The binder in this run lay across a mostly helical face of a DUF488 domain-containing protein from a Candidatus Bathyarchaeota archaeon. One target helix presented a row of charged side chains and ended in a small nonpolar patch, with a second helix and an acidic loop residue on the flanks. All the structures and outcomes described here were predicted computationally, and none was measured in an experiment.

Target sequence: MPIFTTYLSYLKKFDYNPLKIFPTSLESTLIYYVMRDRGNNEVAPDELILAMVKRKDISWESYCRHYEDKLVMPRAQEWMQKRAEESKQGHNVILVCFEKSPQQCHRRLLAEAISKQFGADYKGELTLYQ

Starting binder, a 75-residue minibinder: QKRVFSPAQKAALRQEFLRRKRERLRRRLARAGMSDADIREYLASPALERVLNMIFDSALQDMEENDVEFEEFFQ

In the starting model, the binder's first helix set Lys21 and Arg24 against target Asp69, and Arg28 against target Asp46. Binder Leu25 and Leu29, joined by Tyr42 from the second helix, covered the target's nonpolar patch of Val72, Met73 and Pro74. The third helix ran past target Glu68, Lys116 and Gln117, and the fourth reached target Arg65. Each trial was built on the best design so far, called the current lead, and compared with it.

## Trial 1: Y42W and V51A

Together, Y42W and V51A were predicted to weaken binding. Binder Tyr42 had hydrogen-bonded to the backbone of target Val72 and rested on Pro74. Tryptophan kept both interactions and spread onto target Met73 and Gln77. On the third helix, alanine only grazed the target Gln117 that valine had packed against.

Binder Leu48 and Met54 picked up contacts, but binder Arg50 lost its hydrogen bond to the Gln117 backbone. The third helix may have shifted, though the cost could not be assigned to either change.

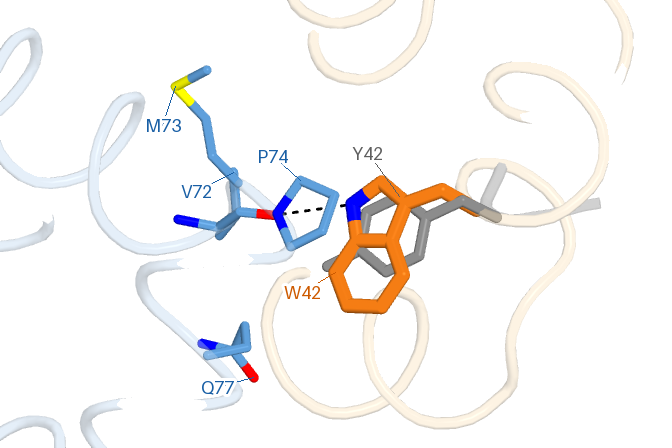
Y42W beside target Val72, Met73, Pro74 and Gln77, with the old side chain in gray, the new one in orange and target residues in blue. The close-ups each come from a single predicted structure, whose polar contacts are dashed; a bond that most other predictions lack is treated as absent in the text.

## Trial 2: E72Q

E72Q was predicted to be harmless, leaving binding about where it was. Binder Glu72, on the fourth helix, hydrogen-bonded to target Arg65 through its backbone, and glutamine did the same. A main-chain bond needs no particular side chain, which probably explains why the charge was dispensable. The change was not carried forward.

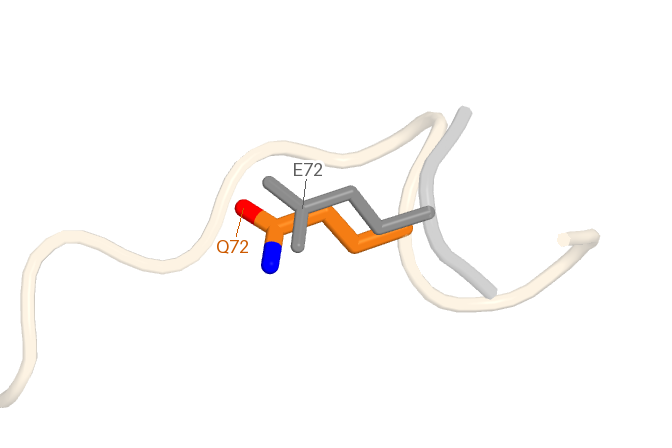
E72Q, with no target residue near enough to be drawn.

## Trial 3: Y42F and E72L

Computed binding went down sharply with Y42F and E72L. The variant could not be placed reliably on the target, so there were no new contacts to read. Phenylalanine lacked the hydroxyl with which binder Tyr42 could bond to the target Val72 backbone, while leucine put a nonpolar group where the binder had carried an acid. This trial alone could not separate the two.

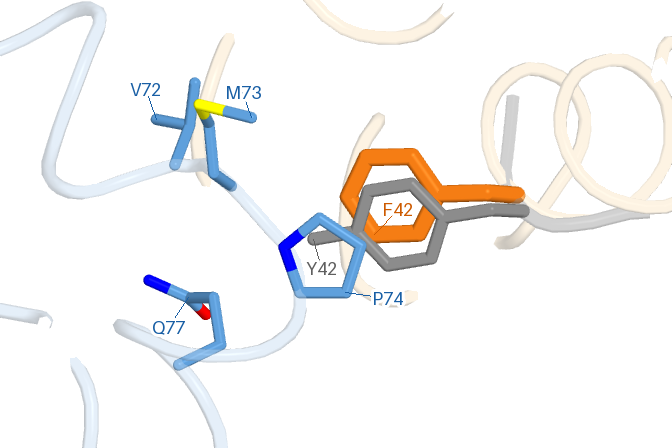
Y42F with target Val72, Met73, Pro74 and Gln77.

## Trial 4: K21R and E72L

The pairing of K21R with E72L was predicted to be harmful. Binder Lys21 had formed a salt bridge with target Asp69, and arginine, with its broader charged group, reached Glu68 as well. Binder Leu72 kept the backbone bond to target Arg65 and added packing against it. On paper the interface had only gained, so the contacts did not account for the decline.

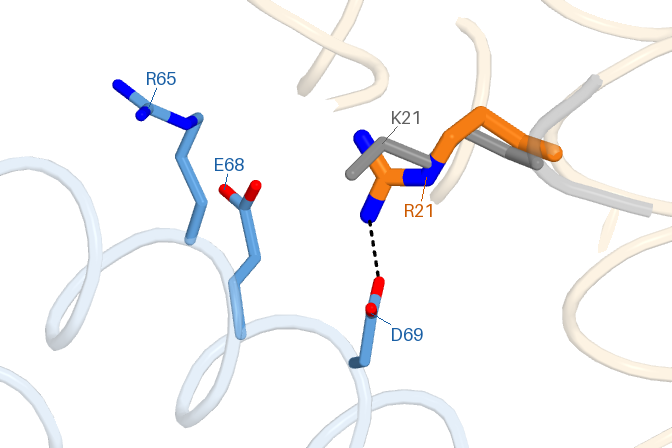
K21R with target Arg65, Glu68 and Asp69.

## Trial 5: V51L and M54L

With V51L and M54L, both on the third helix, computed binding went down. The original valine and methionine had each leaned on target Gln117. Leu51 extended to target Val72 and Gln77, and Leu54 to target Lys116, but binder Arg50 again lost its bond to the Gln117 backbone. One reading is that the leucines altered how the helix sat, trading a directional bond for less useful packing.

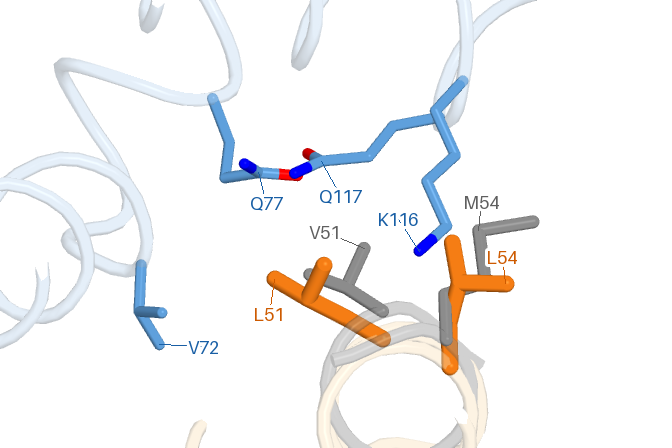
V51L and M54L with target Val72, Gln77, Lys116 and Gln117.

## Trial 6: M34F and L52I

M34F combined with L52I was predicted to weaken binding. Binder Met34, in the loop after the first helix, had only brushed target Pro74, and phenylalanine packed against it, as aromatic rings often do with proline. On the third helix, binder Leu52 had been at the edge of target Val72, whereas isoleucine made no lasting contact. These small differences offered no clear explanation, and the cost may have lain in the binder's own packing.

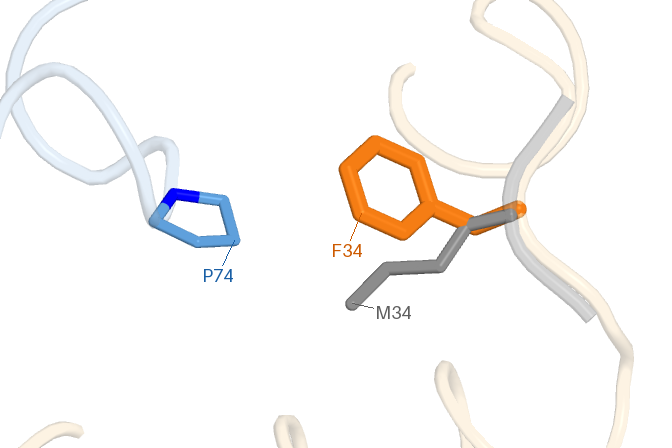
M34F next to target Pro74.

## Trial 7: I55R

On its own, I55R was predicted to be harmful. Binder Ile55, on the third helix, had packed against target Glu68. Arginine kept that contact and formed a salt bridge with Asp69. Binder Arg24 also gained a hydrogen bond to target His66, binder Glu72 a salt bridge with Arg65, and binder Met54 a contact with Lys116.

Against these gains, the bond from binder Arg50 to the target Gln117 backbone disappeared once more. Asp69 already had binder Lys21 and Arg24 as partners, so another positive charge may have added little while unsettling the helix.

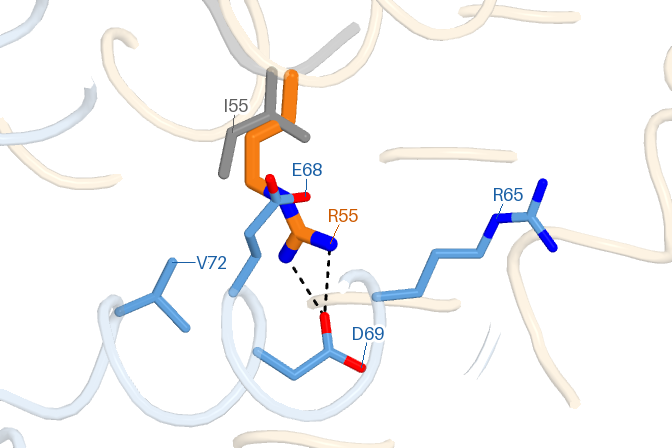
I55R with target Arg65, Glu68, Asp69 and Val72.

## Trial 8: Y42F

Y42F alone was predicted to weaken binding severely, and no dependable binding pose emerged. This change was therefore enough to produce a loss like that of trial 3. Because phenylalanine is tyrosine without the hydroxyl, the result suggested that binder Tyr42's hydrogen bond to the target Val72 backbone helped fix the whole binder in place.

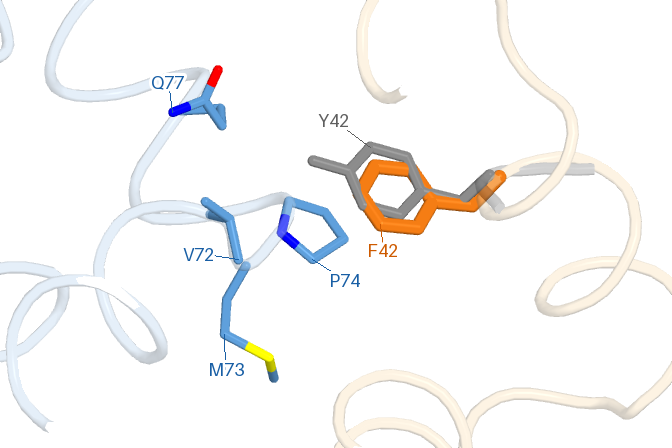
Y42F against target Val72, Met73, Pro74 and Gln77.

## Trial 9: L25M

Computed binding went down steeply with L25M. From the first helix, binder Leu25 had covered target Val72 and Met73, while methionine held only Val72. A branched leucine may have filled the space over this patch better than a slender, flexible methionine, although the lost contact alone seemed a thin explanation for so large a drop.

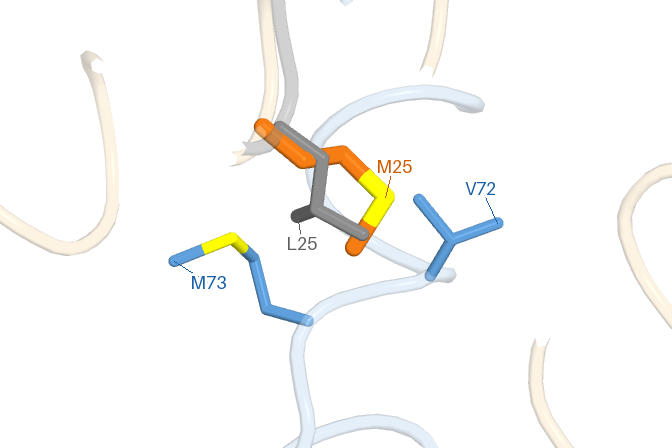
L25M with target Val72 and Met73.

## Trial 10: R28Y

R28Y was predicted to be very harmful. Binder Arg28 had done two jobs, pairing its charged tip with target Asp46 and laying its long side chain against Lys70 and Met73. Tyrosine did neither, and merely skimmed target Asp69 and Met73. A neutral, rigid ring was presumably a poor substitute where both reach and positive charge were in use.

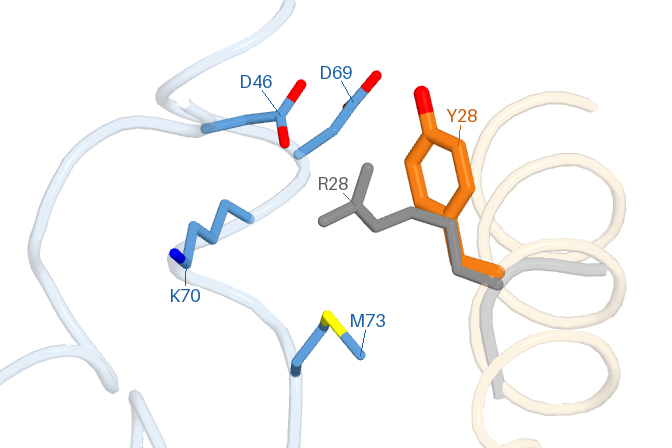
R28Y with target Asp46, Asp69, Lys70 and Met73.

## Trial 11: M54I

M54I was predicted to strengthen binding, and this design became the current lead. Binder Met54 had packed against target Gln117, and isoleucine engaged Lys116 too. Nearby, binder Val51 gained a contact with target Gln77, and binder Arg50 kept its hydrogen bond.

Position 54 had also reached Lys116 in trials 1, 5 and 7, but always with the Arg50 bond lost. The compact isoleucine may have succeeded by adding packing without displacing the helix.

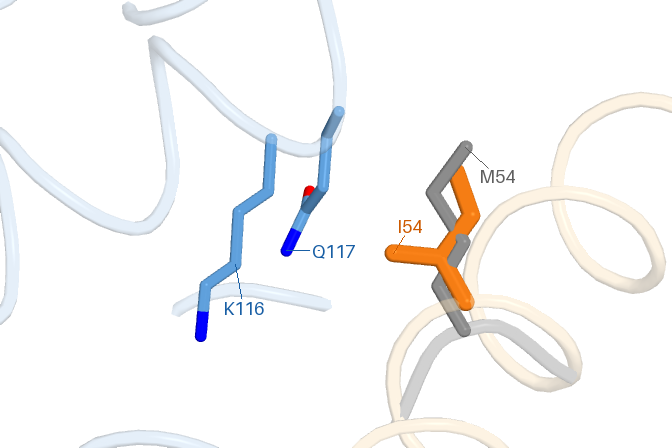
M54I with target Lys116 and Gln117.

## Trial 12: I55F

Added to the current lead, which now carried Ile54, I55F sent computed binding down. Phenylalanine retained binder Ile55's contact with target Glu68 and extended to Val72, but binder Val51 lost its new contact with target Gln77. In this setting the larger ring may not have settled fully against the target.

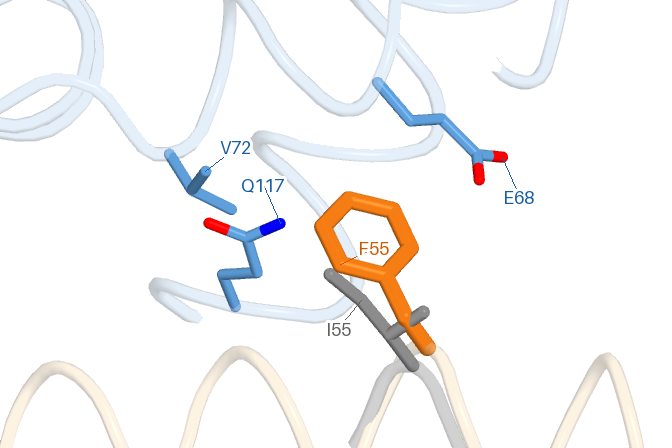
I55F with target Glu68, Val72 and Gln117.

## Trial 13: V51A and F73L

V51A and F73L together were predicted to be harmless, with no clear movement either way. Binder Ala51 drew back from target Gln77 and Gln117, and binder Leu73, on the fourth helix, only just reached the target Arg65 that phenylalanine had packed against. Neither original contact appeared essential, unless the two changes offset each other. The current lead stayed as it was.

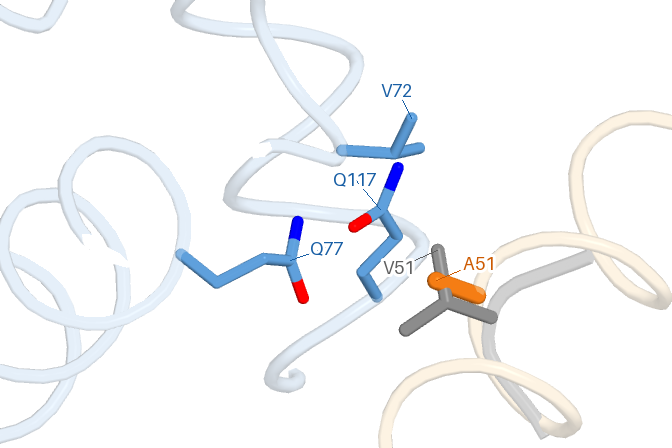
V51A with target Val72, Gln77 and Gln117.

## Trial 14: L29G and L48E

A large drop in computed binding followed L29G and L48E, and the binder had no trustworthy placement on the target. Binder Leu29 had covered target Met73 and Pro74, and glycine both removed that side chain and favored a helix less. Binder Leu48, on the third helix, had been at the margin of target Val72, where glutamate would bring a charge next to nonpolar surface. Either change could have been responsible.

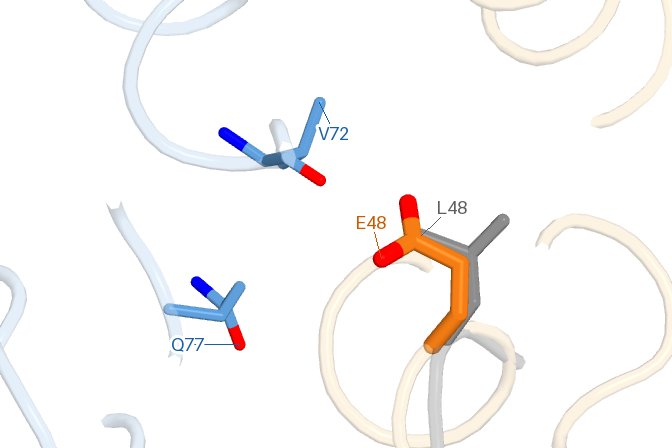
L48E, laid onto the earlier design's pose, with target Val72 and Gln77.

## Trial 15: I55F and F73L

Made together, I55F and F73L were predicted to be helpful, and the current lead took on both alongside Ile54. Where binder Ile55 had packed only against target Glu68, phenylalanine also reached Leu71, Val72 and Ala113, nonpolar surface spanning both target helices. Binder Leu73 held target Arg65, as Phe73 had, and added Glu61.

The first helix adjusted too. Binder Phe17 met target Arg65, and binder Lys21 bonded to that residue's backbone despite the nearness of their positive charges. Binder Leu25, Arg28 and Val51 gave up contacts with target Met73, Lys70 and Gln77, respectively.

I55F alone had been predicted to be harmful on this same background, and F73L had brought no gain alongside V51A. The benefit thus seemed to belong to the combination, perhaps because the smaller residue at 73 let the binder reseat and bury the ring at 55 more fully.

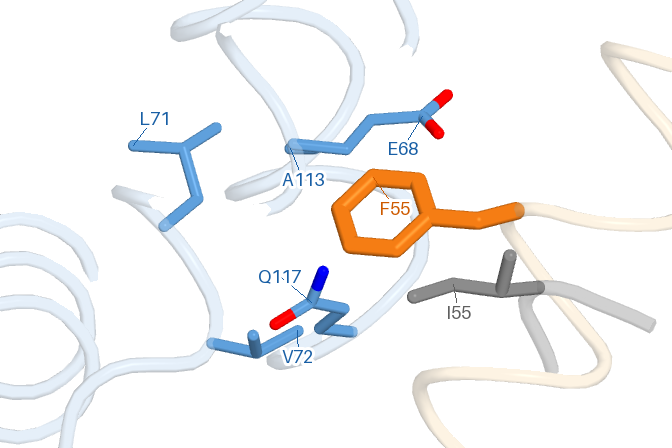
I55F with target Glu68, Leu71, Val72, Ala113 and Gln117.

## Trial 16: Y42K

Y42K was predicted to weaken binding drastically, leaving no convincing pose. Lysine can donate a hydrogen bond, but it lacked the ring that binder Tyr42 rested on target Pro74, and it brought a charge to the nonpolar patch. Bonding to the target Val72 backbone probably required a donor held firmly in position.

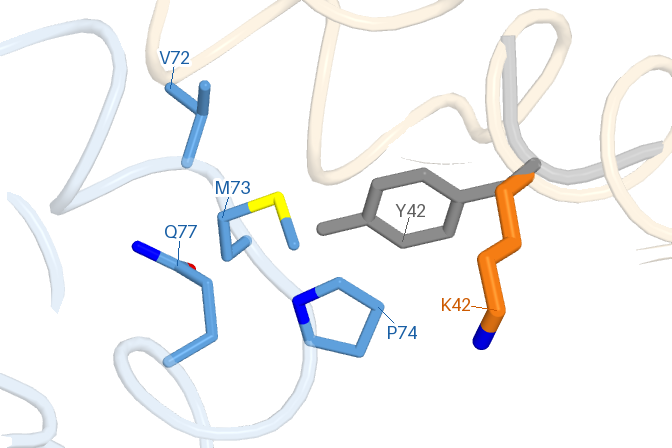
Y42K, laid onto the earlier design's pose, with target Val72, Met73, Pro74 and Gln77.

## Trial 17: Y42W

With Y42W alone, computed binding went far down. As in trial 1, tryptophan preserved the hydrogen bond to the target Val72 backbone and the Pro74 contact, and added Gln77. Binder Leu25 regained target Met73 and binder Gln75 bonded to target Ser62, but binder Phe17 and Arg24 lost their packing on target Arg65 and Asp69. The bulkier ring may have pushed the binder out of its fit. Keeping the hydrogen bond was evidently not sufficient, and Tyr42 stayed.

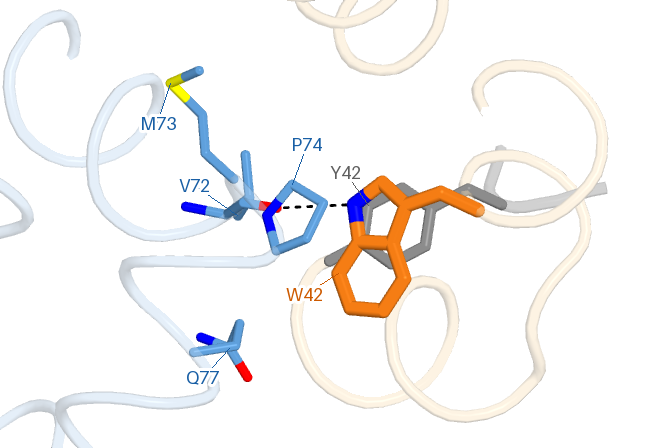
Y42W among target Val72, Met73, Pro74 and Gln77.

## The final design

The best design was the one from trial 15, carrying M54I, I55F and F73L. It was predicted to bind much more strongly than the starting binder, and its interface was modelled with confidence.

Final sequence: QKRVFSPAQKAALRQEFLRRKRERLRRRLARAGMSDADIREYLASPALERVLNIFFDSALQDMEENDVEFEELFQ

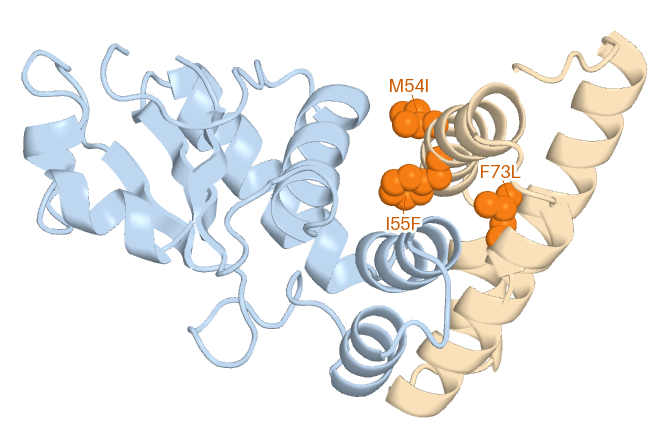
The final complex, with the target in pale blue, the binder in pale orange and the side chains that differ from the start as orange spheres.

## What this target wants from a binder

The predictions favored close coverage of the target's Val72, Met73 and Pro74. That meant tyrosine at binder position 42, supplying both a ring and a backbone-directed hydrogen bond, and leucine at 25. Leu29 and Leu48 also lay on this patch, though they were only tested together. Beside it, the predictions favored Arg28 for target Asp46, while binder Lys21 and Arg24 served Asp69.

On the third helix, they favored isoleucine at 54 against target Lys116 and Gln117, with Arg50 still bonded to the Gln117 backbone. Phenylalanine at 55 was favored over the target's Leu71, Val72 and Ala113, but only in company with leucine at binder position 73. Binder position 72 tolerated glutamine, and 51 tolerated alanine alongside Leu73.

The changes to avoid were phenylalanine, lysine or tryptophan at binder position 42, methionine at 25, tyrosine at 28 and arginine at 55. Extra contacts and salt bridges often came with weaker computed binding, so the predictions favored added packing only where it fitted around the existing hydrogen bonds to the target's backbone.